Mutating a minibinder against a host attachment protein

The binder covers a largely helical surface of a host attachment protein from Pseudomonadota, where exposed aromatic and aliphatic side chains lie beside charged ones. All structures and binding effects described here are inferred by computation, not observed in experiments.

The target sequence is MLSSKTLILITDSKVAKFYSSKGSHVQDLLKSIAAEKWWKMLIQKGRDNFFHKMGVSSHFFDPHHEAKENERRSFSLEIKYTLKNVLKSYPADCIVIFSEPKMLGELRKNLASEFKALIHKEINKDLTHCTLQEISGYLRNV

The 90-residue starting binder is GFGELYRLMRELLASMTDDLSKIRMTIAIEVLASLAILQGSRSPETVRGLRRFWRRFKRDLTRKYPEMADLIGPAVEQAEKEVMSVLDAL

A model of the two together, with the target as the first chain:
């Protein structure tokens, strides 16, 4: 079943959490990363300042947002590099992924070549807000 | 102001230990600097200088973290595009 040294990756399009697990018993949160690029807030402030000076509403000018697909692809790459780092300090031999559907598609693309042998299961469920105990419960049903 | 935020961001960068965080902060610092430049001048010469800088910045950051090149390239390109989009408000 699950290895005594399992890594649980839990993600949606906004956050990714990396947990250690002994079998189906989730132990510790090892790492958490967020998708949001805070430099985008600087851009919005810049646009707002320009619009106020010209008397144009800032609400009209948001046409250059990165497509949702591009944002998920970028975040999946960040998850890939974070996973490589986490595995150096926690060398799990088994990975279980819980992810919302669209993010799971991107993860499959970016993780497949390097981590395919380690990935035990991919479950299409967003558990990013769950407690350790709740996640352990889902793992028992894996 | 820009100067105080710039100093704070540089202090935060100096305290960071993981490469992904450093990359994200480095890009953010250059976005802030670019916005400050565009606040002062939007001349064609200034814009051309910024585009040259962003091309060099992408190359240099990719060389510093070559194993993350597939992440850095698109991220820097997107940041530059969003900086320049401030000009579209004219």
């Amino acid at each position: 079943m699950l290895s005594s040294k399992t890594l649980i990756l839990i993600t949606d399009s906004k956050v990714a959490k990396f947990y250690s697990s002994k079998g189906s018993h989730v132990q510790d949160l090892l790492k958490s990363i967020a998708a949001e690029k805070w430099w985008k807030m600087l851009i919005q402030k810049g646009r707002d300042n320009f619009f106020h000076k010209m008397g144009v509403s800032s609400h009209f000018f948001d046409p250059h947002h990165e497509a949702k697909e591009n944002e998920r692809r970028s975040f999946s790459l960040e998850i890939k590099y974070t996973l490589k780092n986490v595995l150096k300090s926690y060398p799990a031999d088994c990975i279980v992924i819980f992810s919302e559907p669209k993010m799971l598609g991107e993860l499959r693309k970016n993780l497949a070549s390097e981590f395919k042998a380690l990935i035990h299961k991919e479950i299409n469920k967003d558990l990013t807000h769950c407690t350790l105990q709740e996640i352990s419960g889902y793992l028992r049903n894996v | 102001g820009f100067g105080e935020l710039y100093r704070l961001m540089r202090e935060l960068l100096a305290s960071m230990t993981d490469d992904l965080s450093k990359i994200r902060m480095t890009i953010a610092i250059e976005v802030l600097a670019s916005l400050a430049i565009l606040q002062g001048s939007r001349s064609p010469e200034t814009v051309r200088g910024l585009r040259r800088f962003w091309r060099r910045f992408k190359r240099d950051l990719t060389r510093k973290y070559p194993e993350m090149a597939d992440l850095i390239g698109p991220a820097v390109e997107q940041a530059e595009k969003e900086v320049m989009s401030v000009l579209d408000a004219l």

The starting binder is the first working design, and each new design is built from and compared with the best so far. Target residues are labelled as such; all others are the binder's.

The first design combines L71->G and A89->T. In helix 4, L71 rests against target E78 and Y81, and A89 against target F51. Grafting these onto the working design is predicted to loosen its grip greatly. No reliable bound arrangement emerges. Glycine removes a hydrophobic side chain and destabilizes helices, though threonine may share the blame.

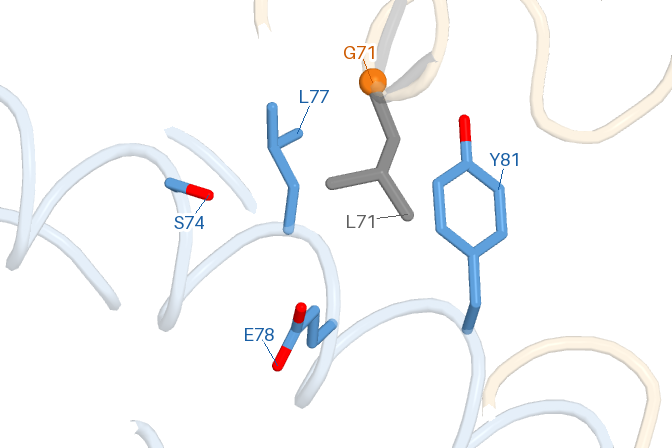
L71->G on the earlier pose near target L77, E78 and Y81, with the old side chain gray, the new orange and target residues blue. Only one of the repeated predictions is pictured each time, with dashes for its possible hydrogen bonds; the text counts only contacts that most of the models share.

Next come M68->Q and D70->M. Loop residue M68 leans on target Y81, while D70 hydrogen-bonds to that tyrosine and forms a salt bridge with target K80. The modelled pair seems to hurt binding badly, leaving the binder's placement uncertain. Losing either the greasy contact or the charge pair could explain this.

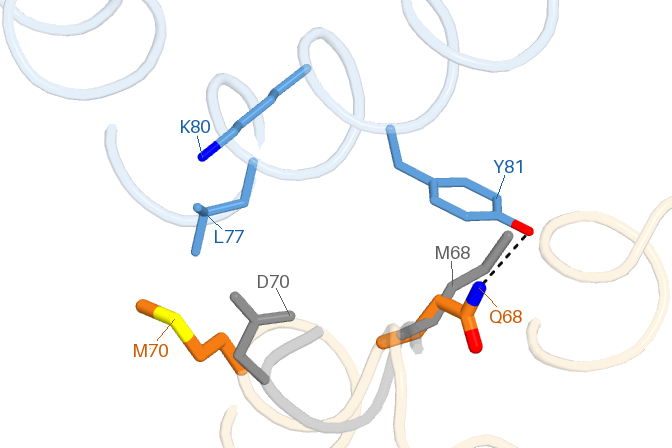
D70->M and M68->Q beside target L77, K80 and Y81.

L35->K and S85->N alter a helix 2 leucine touching target L42 and I43 and a helix 4 serine hydrogen-bonded to target R47. They are expected to hinder binding severely. No dependable pose is found, plausibly because lysine brings charge into a hydrophobic contact.

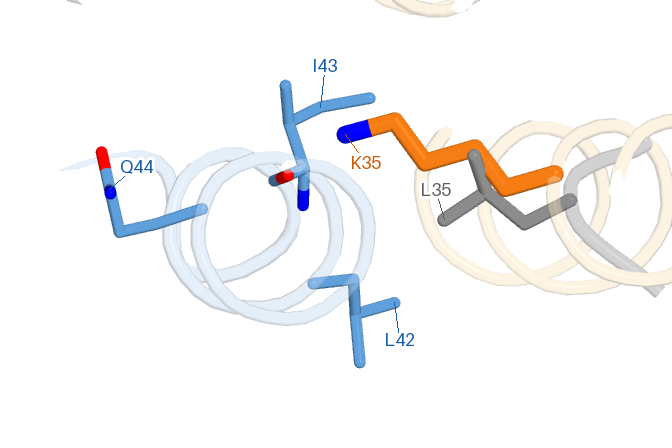
L35->K on the earlier pose, near target L42, I43 and Q44.

With L32->V and L90->Y, the old residues only graze target L42 and M54, respectively. The computed binding verdict is neutral. V32 remains marginal and Y90 finds no lasting partner, so both positions probably matter little in this pose.

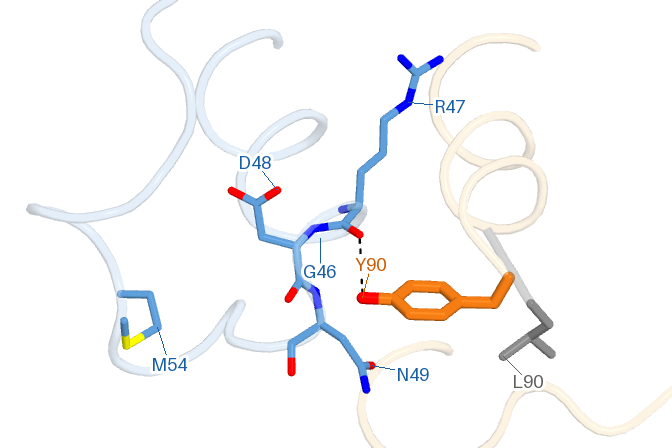
L90->Y with target G46, R47 and M54.

Another design pairs L35->K with A75->E. L35 sits on target L42 and I43, and A75 brushes target W39. The predicted interaction becomes much weaker, with no trustworthy pose. The recurring lysine is the natural suspect, although it is never tested alone.

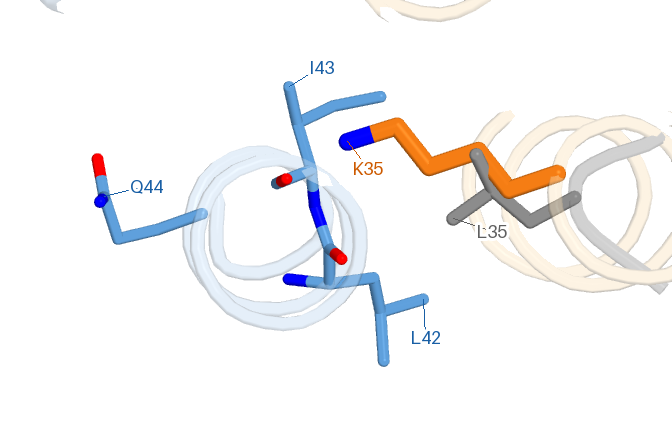
L35->K placed on the earlier pose beside target L42 and I43.

In helix 2, L20->D and I27->V change residues lying against target E78 and W39, respectively. They produce far looser predicted binding, and the model cannot place the binder with confidence. Aspartate may repel target E78, while valine offers the tryptophan less surface.

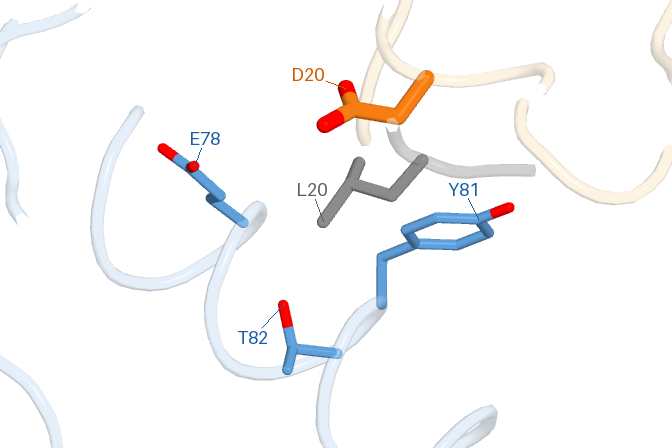
L20->D near target E78, Y81 and T82.

M25->V and S85->D replace a methionine touching target W38 and the serine bonded to target R47. They leave the modelled grip about unchanged. V25 still reaches target W38, and L12 joins it as A28 lets go. D85 gives up the hydrogen bond, suggesting that this bond is dispensable.

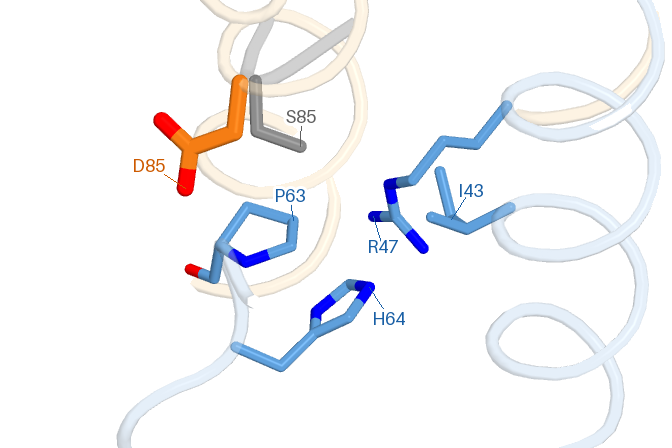
S85->D with target I43, R47, P63 and H64.

E67->I and V83->E follow. The backbone of loop residue E67 hydrogen-bonds to target Y81, and V83 contacts target I43. In the prediction, they seem to hurt binding greatly, and no convincing complex forms. Isoleucine could keep a backbone bond, so placing glutamate against a hydrophobic residue is the likelier cause.

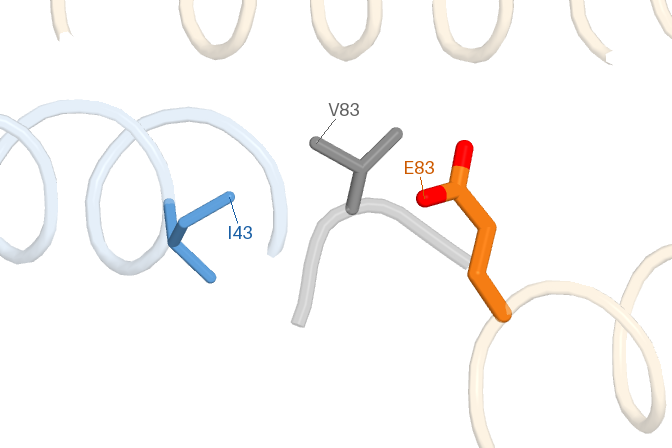
V83->E on the earlier pose, next to target I43.

M68->I and Q78->S change the residues lying against target Y81 and W39, respectively. For this binder, they are predicted to hinder binding severely. The pose is again unresolved. Both replacements are shorter and may fail to reach their aromatic partners.

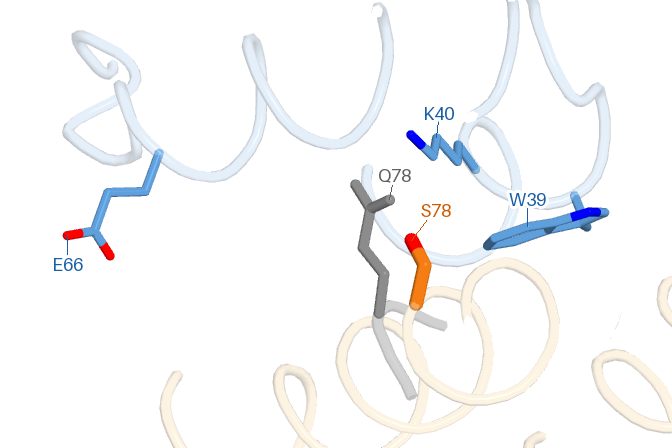
Q78->S near target W39, K40 and E66.

M9->V alters a helix 1 contact with target W38, and L20->Y the contact with target E78. The modelled verdict is neutral. The binder shifts: V9 meets target L42, and Y20 spans target E78 and Y81. Helix 1 gains contacts while helix 2 loses some, which may balance out.

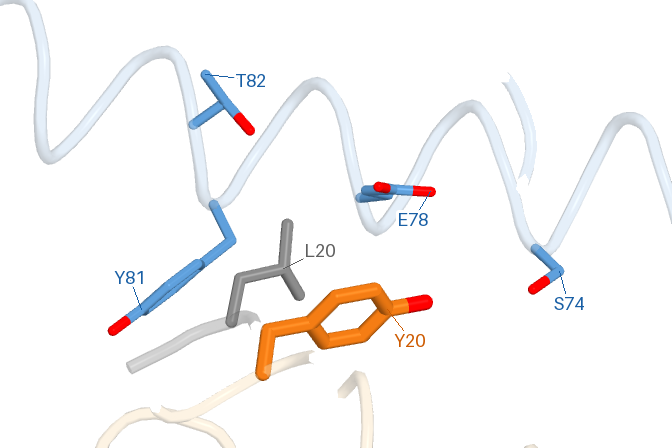
L20->Y with target S74, E78 and Y81.

The next design carries M25->Y and P74->H. M25 touches target W38, while P74, in helix 4, has no stable partner. The predicted interaction becomes much stronger, and this is now the working design. In a shifted pose, Y25 contacts target W38, W39 and L42 and hydrogen-bonds to target E36. H74 lies along target N70, R73, S74 and L77, bonding to the backbone of that asparagine. Both rings offer broad surface plus a polar group, and removing proline may steady the helix, but their shares cannot be separated.

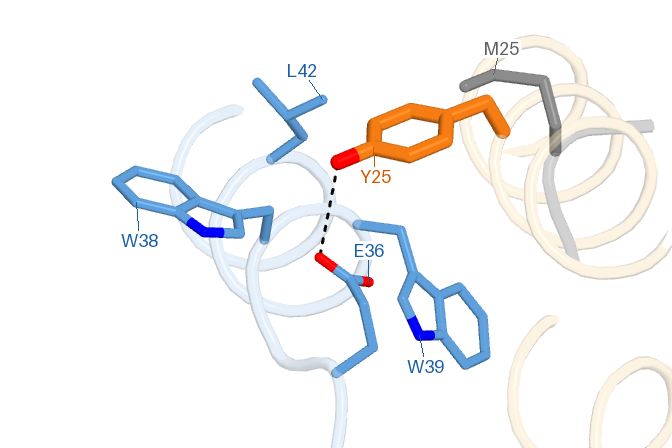
M25->Y among target E36, W38, W39 and L42.

Y25->M and Q39->K remove that tyrosine, with its contacts around target W38, and a helix 2 glutamine now touching target F50 and K53. They produce much looser computed binding. M25 keeps only target W38, and K39 only target F50. Lost ring contacts and repulsion from target K53 are both plausible causes.

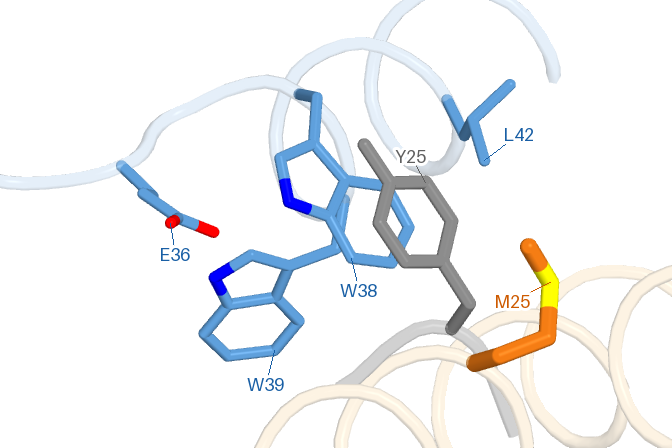
Y25->M among target E36, W38, W39 and L42.

Y6->D changes a helix 1 residue without a consistent target contact, and A75->D the alanine skimming target W39. Grafting them on improves the predicted grip, so both join the working design. D6 stays unengaged, while D75 presses against target W39 and hydrogen-bonds to target S74. R24 also bonds to that serine, although Y25 loses target E36 and W39. The new polar network is a likely source of the gain. The earlier design with glutamate at 75 also carried L35->K, so it says little about acids here.

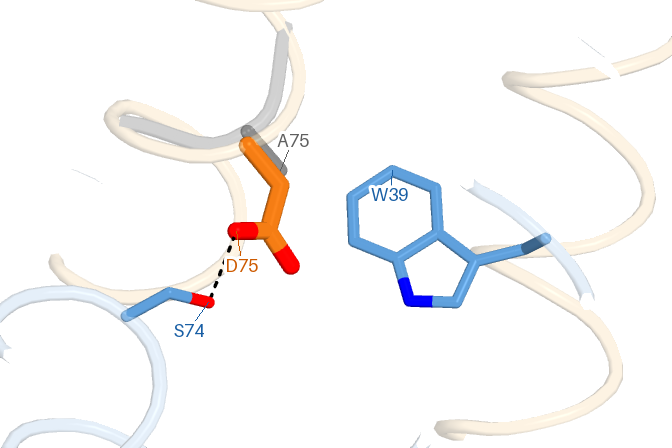
A75->D beside target W39 and S74.

R42->K and A79->L alter a loop residue resting on target M54 and a helix 4 residue just reaching target I43. The modelled pair seems to hurt binding. K42 keeps its partner and L79 contacts target W39 and I43, but A28, L35 and E82 each lose contact with part of the target. The bulkier leucine may wedge the surfaces apart.

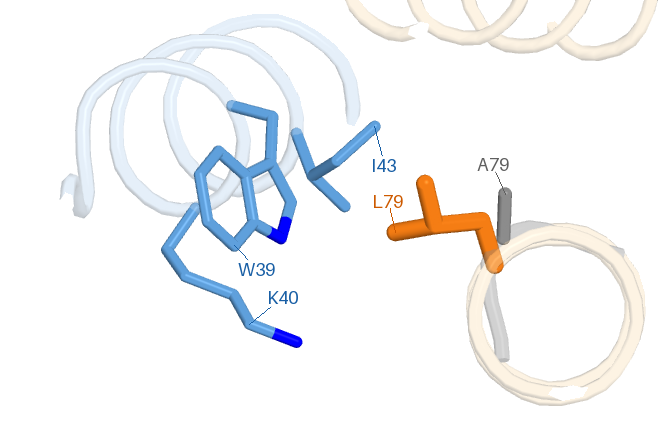
A79->L near target W39, K40 and I43.

L20->F and L38->T replace helix 2 leucines lying on target E78 and F50, respectively. They are expected to hinder binding greatly. F20 adds target Y81, but T38 hardly reaches target F50, and L35 loses it too. Since tyrosine at 20 was tolerated in an earlier background, the small, polar threonine is the likelier culprit.

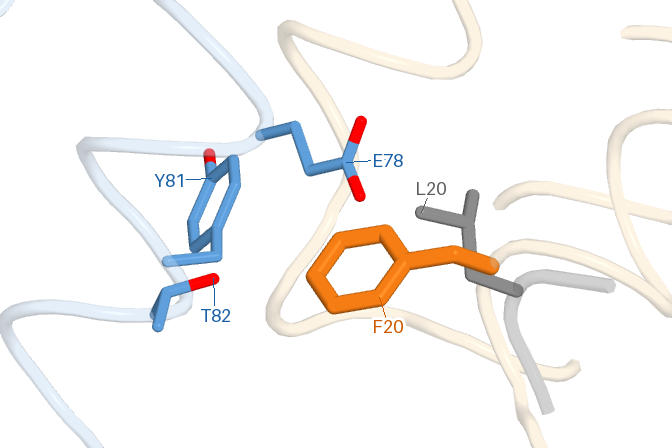
L20->F near target E78, Y81 and T82.

R24->E and E82->N change two charged residues. R24 contacts target W39 and S74 and forms a salt bridge with target E78, while E82 touches target I43 and forms a salt bridge with target R47. The computed verdict is unfavorable. E24 retains only target W39, and N82 keeps target I43 and a backbone hydrogen bond to target R47. The missing salt bridges probably explain the decline.

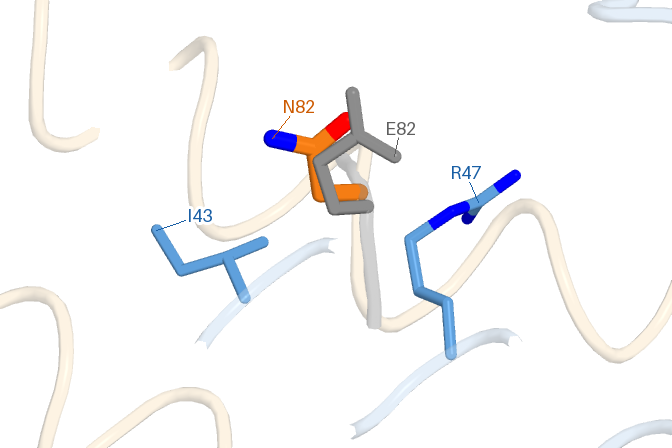
E82->N beside target I43 and R47.

R24->Q and E82->K alter the same partners of target E78 and R47. The predicted interaction is weaker than the working design's. Q24 hydrogen-bonds to target E78 without a charge pair, and K82 keeps only its backbone bond while bringing positive charge near target R47. Complementary charges seem to matter, though neither position is tested alone.

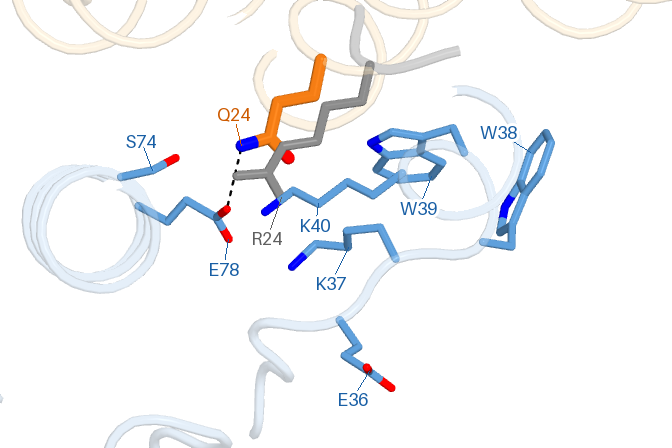
R24->Q with target W39, S74 and E78.

The best design overall carries Y6->D, M25->Y, P74->H and A75->D. It has a confidently modelled interface and is predicted to bind far better than the starting binder.

Its sequence is GFGELDRLMRELLASMTDDLSKIRYTIAIEVLASLAILQGSRSPETVRGLRRFWRRFKRDLTRKYPEMADLIGHDVEQAEKEVMSVLDAL

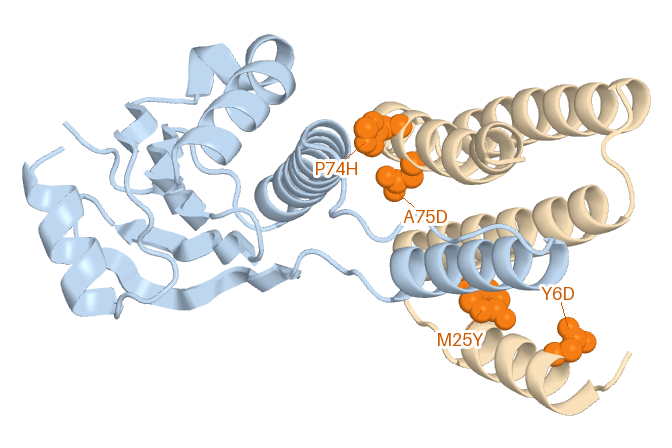
The final complex, with the target pale blue, the binder pale orange and side chains that differ from the start as orange spheres.

For this target, the predictions favor hydrophobic coverage supported by matched polar groups, mostly from helices 2 and 4. They favor tyrosine at 25 against target W38, leucines at 35 and 38 over target F50, methionine at 68 by target Y81, and leucine at 71 against target L77 and E78. Histidine at 74 and aspartate at 75 suit the stretch from target N70 to S74. R24, D70 and E82 supply opposite charges for target E78, K80 and R47, respectively.

The predictions disfavor charges at hydrophobic positions 20, 35 and 83, shorter side chains at 38, 68 and 71, extra bulk at 79, and broken salt bridges. Because the mutations come in pairs, each of these preferences remains an inference.